Researcher: How does a small helical protein grip a surface where arginines, acidic side chains and exposed loop backbone all need different partners? The target is the small ribosomal subunit biogenesis GTPase RsgA from Actinomycetota, and the minibinder has 65 residues.

Target sequence: MAGPSATVHVDGTPVEASFTPRLPGGPAVAGDRVDVDLRAGTGVVKAVRPRRTLLSRGEFSTRNRARPLVANADLLIVVAAAADPPFRPRFVDRYLVAGEFGGLDCALVITKMDLSHDAELIARAAQVYGDVGYPVITGSSDDPGTVARVRDLIGGRAAALCGHSGVGKSSLTRGLTGVARAVGDVSRRVGKGRHTTTDPRFIPMPGGGAVVDTAGVRTFYVPPMDPEDLAHGFPEIQAAAAGCRFRGCRHGGEAGCAVPGNVSPGRLDSYRRLLASIVT

Starting binder: MSDDDDIKKFEEEYRKEYEEIVNEIIEELKKTNDPKTRRKLKRQLHFLYKYDAKNGKFFLVLLFL

Folding the sequences together gives this model.
């Protein structure tokens, strides 16, 4: 049985390629740069080149393993809904931590503002993330004005979109790229190792830049990390930590900690919950 | 065998390119005083350092499977 295949771009031309059995640097994901051996209109991927960024997630059943999702994206856009599903800051925080850990710039887009029952809650959330330094865009994924603002945010960069199922990622991707495909997460029992509707893809935007829409998930686990890595995932905690009395402070409630009162309580709660899951 | 030689060559080329990426970022850090750019470059170095430690170990394990 032939191994899995992917589309790779060679000098701008798409080529279908298979993978060698022991793929050095693998497994390959969307955004990877690869060495390809070309054969009569097809290719064989021989190696994966070094990554500059990597968005990964953890797995519940194997807590010490990371699953790579997207390589070499410049920007992670966390897409959340103001309503339906409800806005969930802890879910947003997990993606932001994964983006920071993976070396990506991060931003937040809050969709479905037309359905919001509590505009002040959303405004306070936007303020919290804006104060950290994350660009925040609110609007509707079907609104051309919202799409234009997201396009301007991305610019010429490669962006990965992530978020809960149903927040409007696919609609936003369609508005950014003009490609109407891959809406929804469809599992197929047959067709293992083939391109499926759940595979992330980089899609060029007219005028420059590219977008990959990751599969929506109900629960996002951060990749395995130590407490220092986790602290780097909260830039405002890192900044406040300069005032901690003791060098070994983990900001978990120790005496002499400078973090309480200098960061949003909700962000500190997210950090402390994640820290507790690491040190167990 | 030629597969083992390919893996060794890949490891050498991978490490060289990785080091080039790190050096590019370090040189950019020397050239800029903009706080936002410096934060971005430092985040990228942190990722590369942590990813290299894990990926280097992970990479070696995969190569011996």
């Amino acid at each position: 049985m032939a191994g899995p295949s992917a589309t790779v771009h060679v000098d701008g031309t798409p080529v279908e390629a298979s993978f060698t059995p022991r793929l050095p640097g693998g497994p390959a994901v969307a955004g990877d740069r690869v060495d390809v051996d070309l054969r009569a209109g097809t290719g064989v991927v021989k190696a994966v080149r070094p990554r500059r960024t990597l968005l990964s997630r953890g797995e519940f059943s194997t807590r010490n393993r990371a699953r790579p999702l997207v390589a070499n994206a410049d920007l992670l856009i966390v897409v959340a809904a103001a309503a339906d599903p409800p806005f969930r800051p802890r879910f947003v925080d997990r993606y932001l931590v994964a983006g920071e850990f993976g070396g990506l710039d991060c931003a937040l887009v809050i969709t479905k503002m037309d359905l919001s029952h509590d505009a002040e809650l959303i405004a306070r959330a936007a303020q919290v993330y804006g104060d950290v330094g994350y660009p925040v865009i609110t609007g509707s994924s079907d609104d051309p004005g919202t799409v234009a603002r997201v396009r301007d945010l991305i610019g010429g960069r490669a962006a990965a979109l992530c978020g809960h199922s149903g927040v409007g990622k696919s609609s936003l991707t369609r508005g950014l790229t003009g490609v109407a495909r891959a809406v929804g997460d469809v599992s197929r029992r047959v067709g293992k190792g083939r391109h499926t509707t759940t595979d992330p893809r980089f899609i060029p935007m007219p005028g420059g830049g590219a977008v990959v829409d990751t599969a929506g998930v109900r629960t996002f686990y951060v990749p395995p990390m130590d407490p220092e890595d986790l602290a780097h995932g909260f830039p405002e905690i890192q900044a406040a930590a300069a005032g901690c009395r003791f060098r070994g402070c983990r900001h978990g409630g120790e005496a002499g900690c400078a973090v309480p009162g200098n960061v949003s309580p909700g962000r500190l709660d997210s950090y402390r919950r994640l820290l507790a899951s690491i040190v167990t | 065998m030629s597969d083992d030689d390919d893996i060794k060559k890949f490891e050498e080329e991978y490490r060289k390119e990785y080091e080039e990426i790190v050096n590019e970022i370090i040189e950019e850090l020397k050239k800029t005083n903009d706080p936002k750019t410096r934060r971005k470059l430092k985040r990228q170095l942190h990722f590369l350092y942590k990813y290299d430690a894990k990926n280097g170990k992970f990479f070696l394990v995969l190569l011996f499977l």

Modeller: The structures here are computed rather than measured, so every effect on binding is a prediction. The binder's first helix sets E17 and E24 against target arginines. Its second offers K40, R43 and K50 to target carboxylates and lays F47 across target R52, T53, L54, G102 and G103.

Researcher: What happens to binding when the binder carries D52H?

Modeller: Predicted binding improves. The aspartate in helix 2 has no lasting target contact, whereas histidine rests against target P50 and hydrogen-bonds to the backbone of target R51. A ring that offers both packing and a polar nitrogen plausibly suits this exposed loop. This variant becomes the incumbent, the design to beat.

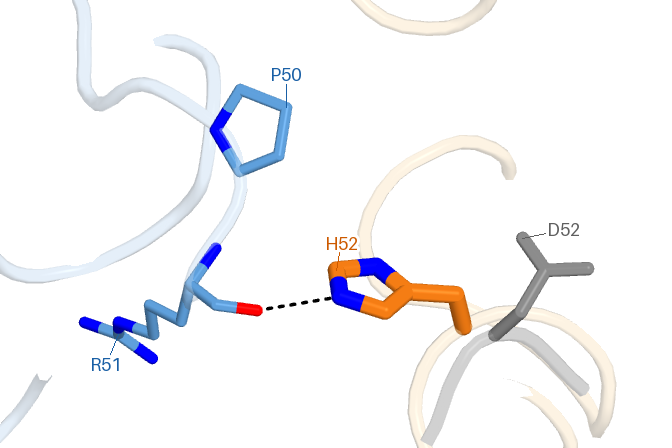
D52H beside target P50 and R51, with the old side chain gray, the new one orange and target residues blue. The close-ups each come from a single predicted structure, whose polar contacts are dashed; the text follows the consensus of the predictions, so the two can differ.

Researcher: Would Y14K/R39Q/F47H be a stronger or a weaker candidate?

Modeller: Far weaker, the prediction suggests. In the incumbent, Y14 lies against target R49 and P50, R39 grazes target P235, and F47 spans two target loops. The variant cannot be placed reliably, so its contacts are unknown. Trading two large aromatic side chains for more polar ones may cost packing, but no single mutation can be blamed.

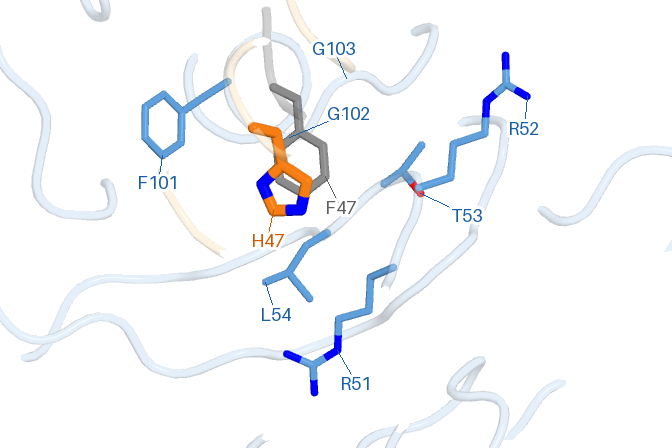
F47H among target R52, T53, L54, G102 and G103.

Researcher: What's the verdict on K40V/R43H/L48I?

Modeller: Unfavorable: much weaker predicted binding. Beforehand, K40 and R43 in helix 2 both pair with target D105, and R43 also reaches target E100 and the L104 backbone. Binder L48 only brushes target R51 and R52. No dependable pose emerges afterward. Removing two positive charges beside an acidic patch is a possible cause.

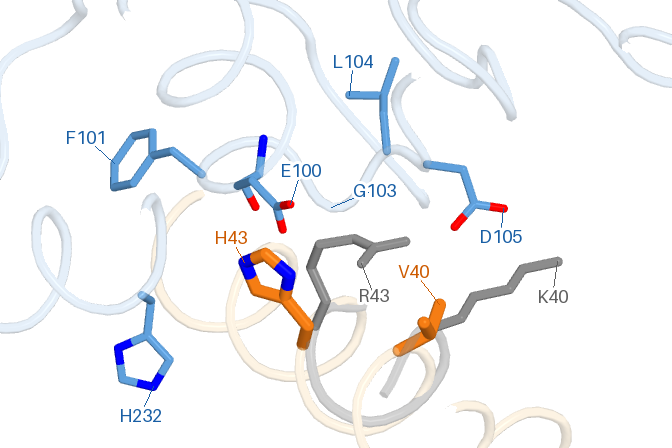
K40V/R43H laid onto the earlier design's pose, near target E100, L104 and D105.

Researcher: Does E13S/Q44H/H46R compromise binding relative to the incumbent?

Modeller: No, it's a predicted improvement. In helix 1, S13 replaces a salt bridge to target R49 with hydrogen bonds from its side chain and backbone. In helix 2, Q44 hardly reaches target G103, while H44 bonds to the backbone of target R52. R46 keeps the old packing against target H232, but trades a hydrogen bond to target D229 for salt bridges with both E228 and D229, as suits a long, positive side chain. Binder L48 also settles against target R52. The credit cannot be divided, and all three mutations carry forward.

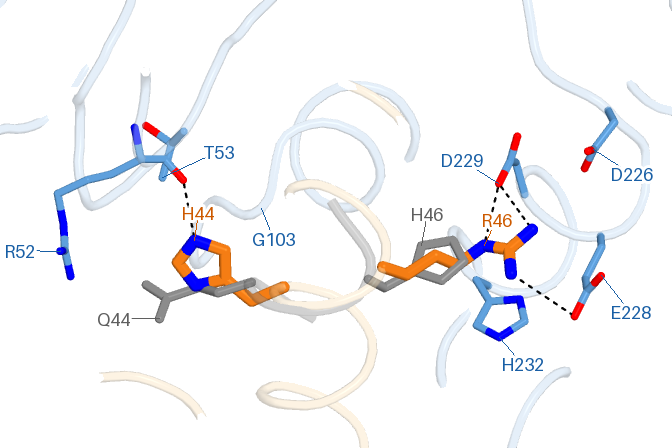
Q44H/H46R with target R52, E228, D229 and H232.

Researcher: Does E17D/E24S/F47L reduce how well the binder holds the target?

Modeller: Yes, the modelled hold is reduced. The shorter D17 keeps target R49 and P50 but loses the salt bridge to R33, and S24 gives up the one to target R52. L47 meets only target F101, leaving the broad patch that phenylalanine covers. Binder R46 also slips off target H232. Lost reach and charge could both matter, and the incumbent stays.

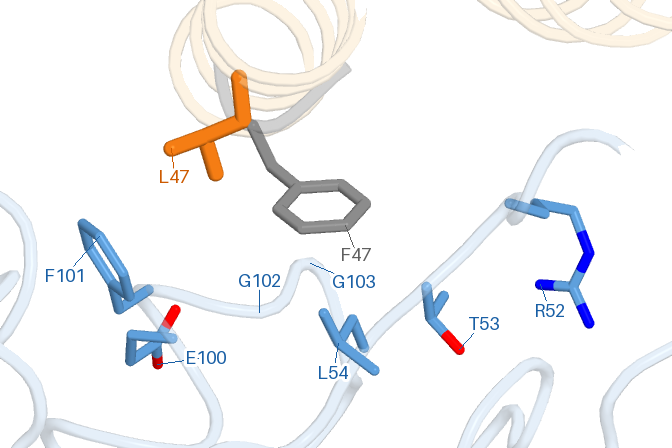
F47L with target R52, T53, L54, F101, G102 and G103.

Researcher: What happens with I21D/H44L/F47Q?

Modeller: Binding is predicted to deteriorate sharply. In the incumbent, I21, H44 and F47 all touch target R52, through packing or a backbone hydrogen bond. The variant has no trustworthy placement. Leucine cannot make histidine's side-chain hydrogen bond, and the other two mutations make nonpolar contacts polar, so the combination may undo the grip around that arginine.

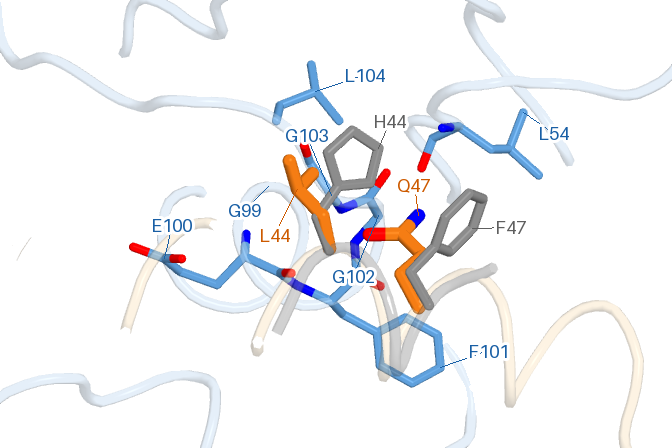
H44L/F47Q laid onto the earlier design's pose, near target L54, F101, G102 and G103.

Researcher: Would K40V alone make a stronger or a weaker candidate?

Modeller: Much weaker, as modelled. K40 only grazes target D105 in this incumbent, while V40 sits against target G102 with the binder in a different pose. So faint a contact doesn't explain so large a loss, though lysine's charge may help orient helix 2. This trial does show that K40V needs no accompanying mutation to do harm.

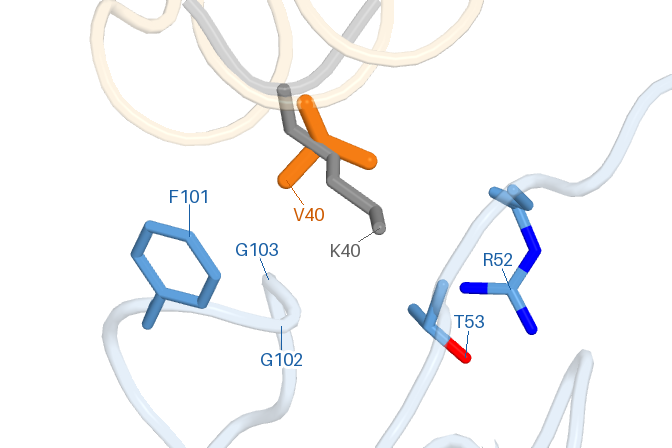
K40V with the old binder laid onto the new pose, near target F101, G102 and G103.

Researcher: What's the verdict on F10Y/Y18V/L60P?

Modeller: Favorable: stronger computed binding. In helix 1, Y10 retains the ring's packing against target P24 and A47 and adds a hydrogen bond to the backbone of target V48. Binder position 18 touches target P50 as either tyrosine or valine, and position 60, in helix 3, makes no lasting contact either way. The added hydroxyl is an appealing explanation, but it isn't tested alone. All three mutations join the incumbent.

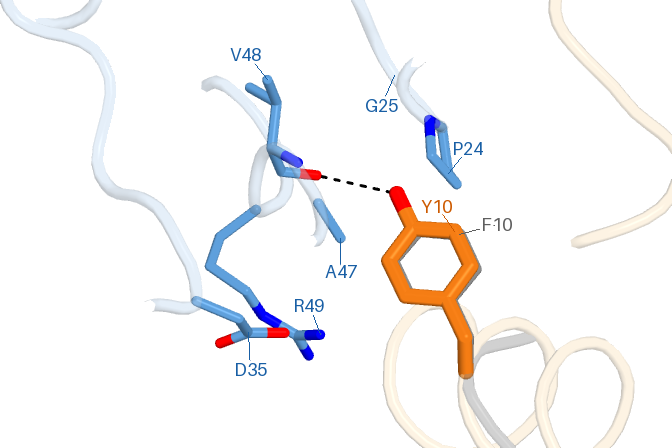
F10Y with target P24, A47 and V48.

Researcher: Does L65Q compromise binding?

Modeller: No, it is predicted to match the incumbent. Neither leucine nor glutamine at the binder's C-terminus engages the target steadily, which probably explains why the added polarity matters so little. The mutation isn't kept.

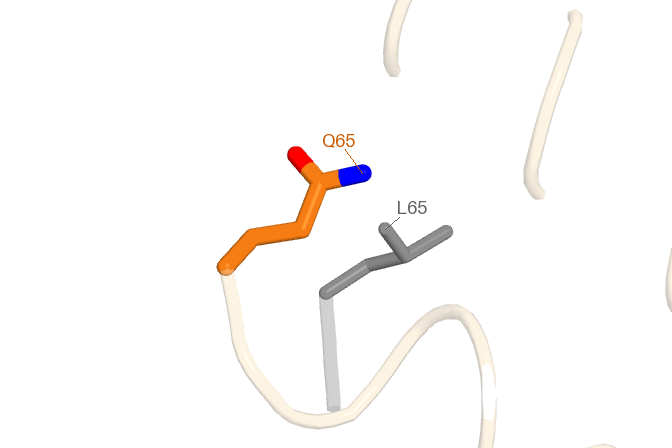
L65Q, with no target residue close enough to draw.

Researcher: Does D4E/D5E/L65Q loosen the binder's hold?

Modeller: No, the expected hold is essentially unaffected. The two acidic residues early in helix 1 lengthen without changing charge, and none of the three positions has a stable target partner before or after. Binder K40 loses its packing against target D105 at no evident cost. The incumbent stands.

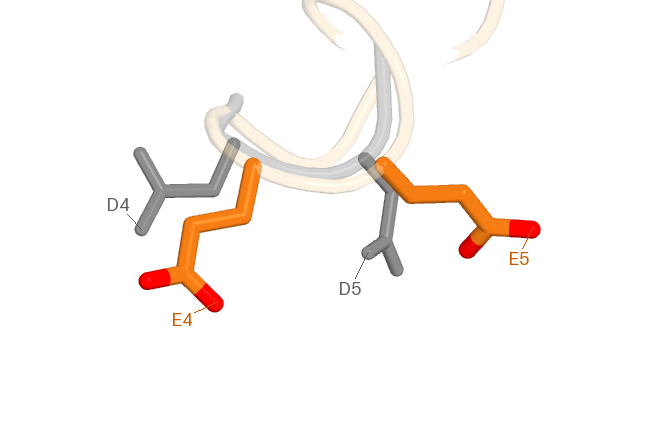
D4E/D5E, with no target residue near enough to show.

Researcher: What happens when the binder carries I21V/R43H/F47Y?

Modeller: Predicted binding falls steeply. V21 still touches target R52, and Y47 keeps phenylalanine's packing while adding a hydrogen bond to the backbone of target R51. H43 hydrogen-bonds to target E100 and touches H232, but arginine's salt bridges to target E100 and D105 disappear, along with its bond to the L104 backbone. Binder K40 also leaves target D105. I suspect the lost arginine, though this trial doesn't isolate it. New hydrogen bonds alone don't guarantee a better design.

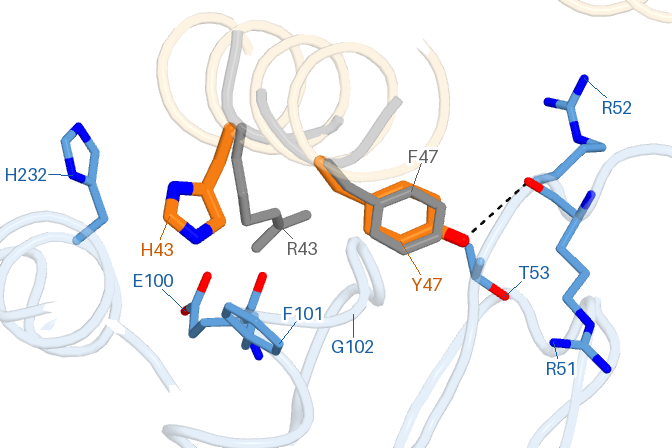
R43H/F47Y with target R51, R52, E100 and H232.

Researcher: Would R39D be a stronger or a weaker candidate?

Modeller: Neither; it looks equivalent in the prediction. This helix 2 position has no persistent target contact with either charge. Nearby, binder R43 loses target D105 and the L104 backbone but gains packing against target P235. Binder K36 bonds to the backbone of target D131, and binder H44 meets target G103. These shifts may offset one another, and the mutation isn't adopted.

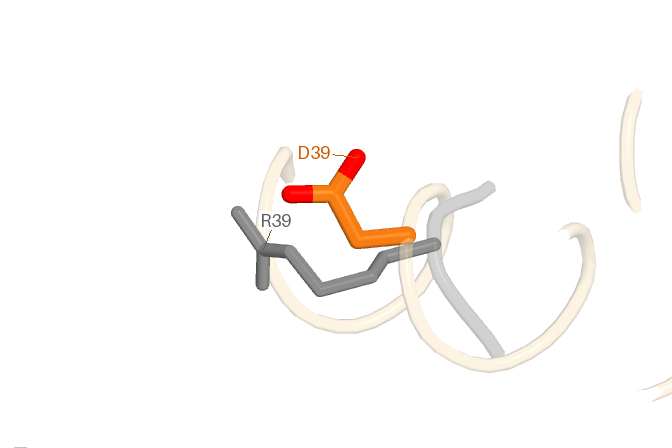
R39D, with no target residue close enough to appear.

Researcher: What's the verdict on F58K?

Modeller: Indifferent: no real change in predicted binding. This binder loop residue has no steady hold on the target as either phenylalanine or lysine, so there is apparently little to lose or gain. The incumbent keeps F58.

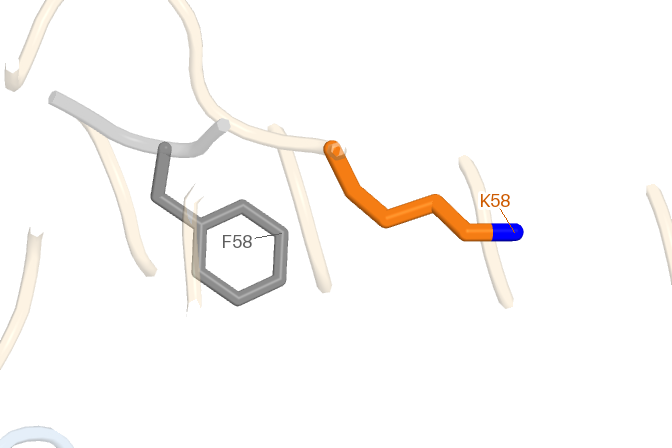
F58K with the old binder laid onto the new pose and no target residue near enough to draw.

Researcher: Does Y14V/F47H/L48D compromise binding?

Modeller: Yes, severely, according to the prediction. The incumbent's Y14 covers target R49 and P50, while its F47 and L48 both lean on target R52. The variant's pose is too uncertain to assign contacts. Aspartate near an arginine might sound attractive, but the combination strips nonpolar surface from both helices, which may outweigh any attraction.

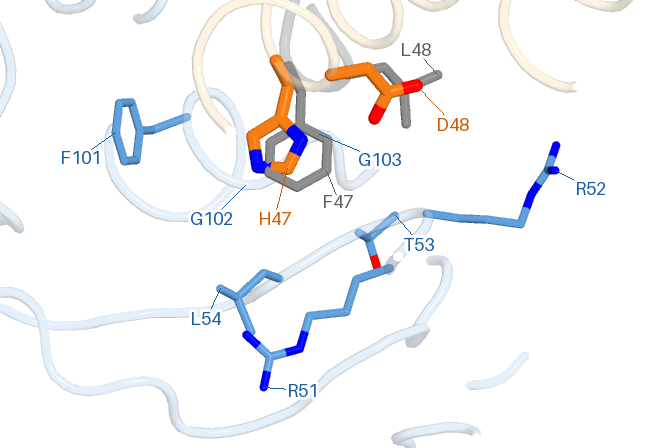
F47H/L48D with target R51, R52, T53, L54 and G102.

Researcher: Does E28K reduce the hold on the target?

Modeller: No, the computed hold is about the same. The mutation reverses a charge in helix 1, but neither side chain has a regular target partner. Charge seems to count for little at this position, and the incumbent is unchanged.

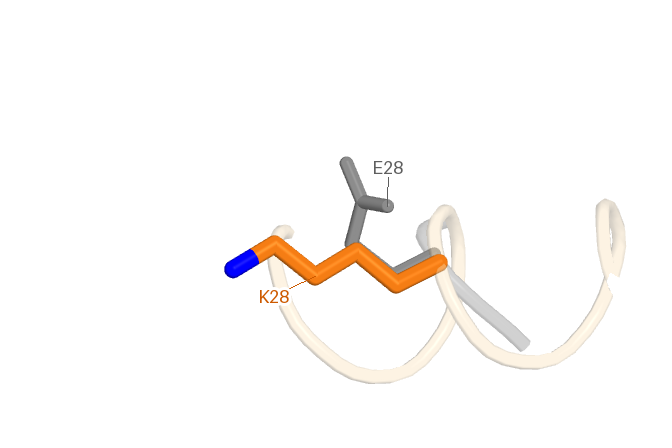
E28K, with no target residue close enough to show.

Researcher: What happens with Y10L/I21Q/R43W?

Modeller: Binding is expected to deteriorate greatly. L10 only skims target D35, A47 and R49, losing tyrosine's packing and its bond to the target backbone. Q21 still lies against target R52, but binder E24 loses its salt bridge there. W43 rests on target E100 and H232 without arginine's salt bridges or hydrogen bond. Bulk appears a poor substitute for those polar contacts, although the three effects can't be separated.

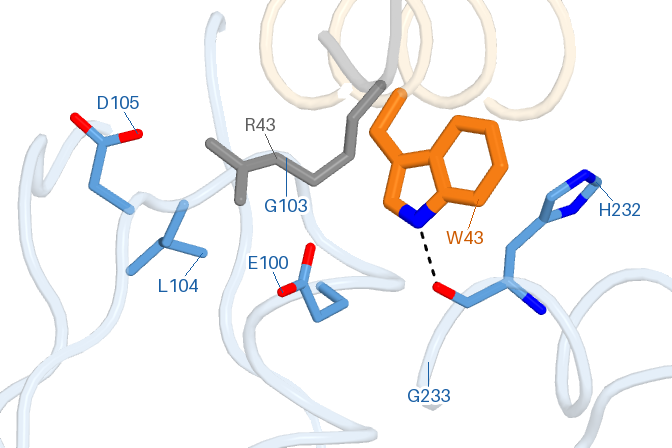
R43W with target E100, L104, D105 and H232.

Researcher: Which design comes out best overall?

Modeller: The one carrying F10Y/E13S/Y18V/Q44H/H46R/D52H/L60P. Its predicted binding is far better than the starting design's, and its interface is modelled with confidence.

Final binder: MSDDDDIKKYEESYRKEVEEIVNEIIEELKKTNDPKTRRKLKRHLRFLYKYHAKNGKFFPVLLFL

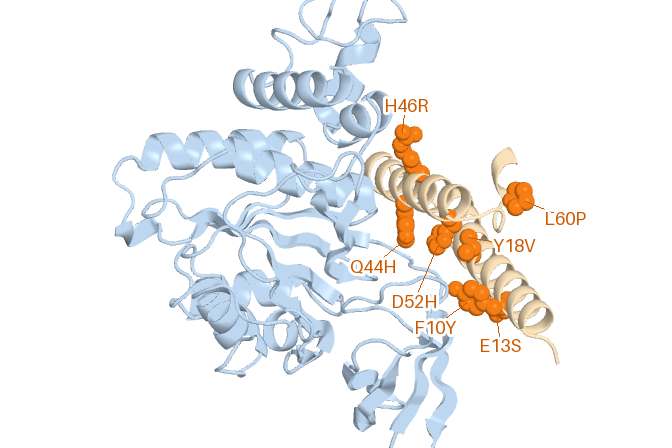
The whole final complex, with the target pale blue, the binder pale orange and side chains that differ from the start as orange spheres.

Researcher: So what does this target want from a binder?

Modeller: The predictions favor two helices that match the target's charges locally. Helix 1 offers glutamates at 17 and 24 to target R33, R49 and R52. Helix 2 offers long, positive side chains: R43 for target E100 and D105, R46 and K50 for target D226, E228 and D229, and K40 beside target D105.

They also favor broad packing along target R49 to L54, supplied by binder Y14, V18, I21, F47, L48 and Y51. Around that, polar rings suit the target's exposed backbone, with binder Y10, H44 and H52 bonding to target V48, R52 and R51 respectively, while binder S13 hydrogen-bonds to target R49. Among the retained mutations, only D52H is shown to help by itself.

The predictions argue against valine at binder position 40, and against combinations that replace F47 or R43. Every such combination fares worse, although neither residue is changed alone. The mutations tried at binder positions 4, 5, 28, 39, 58 and 65, which lack steady target contacts, leave predicted binding about level.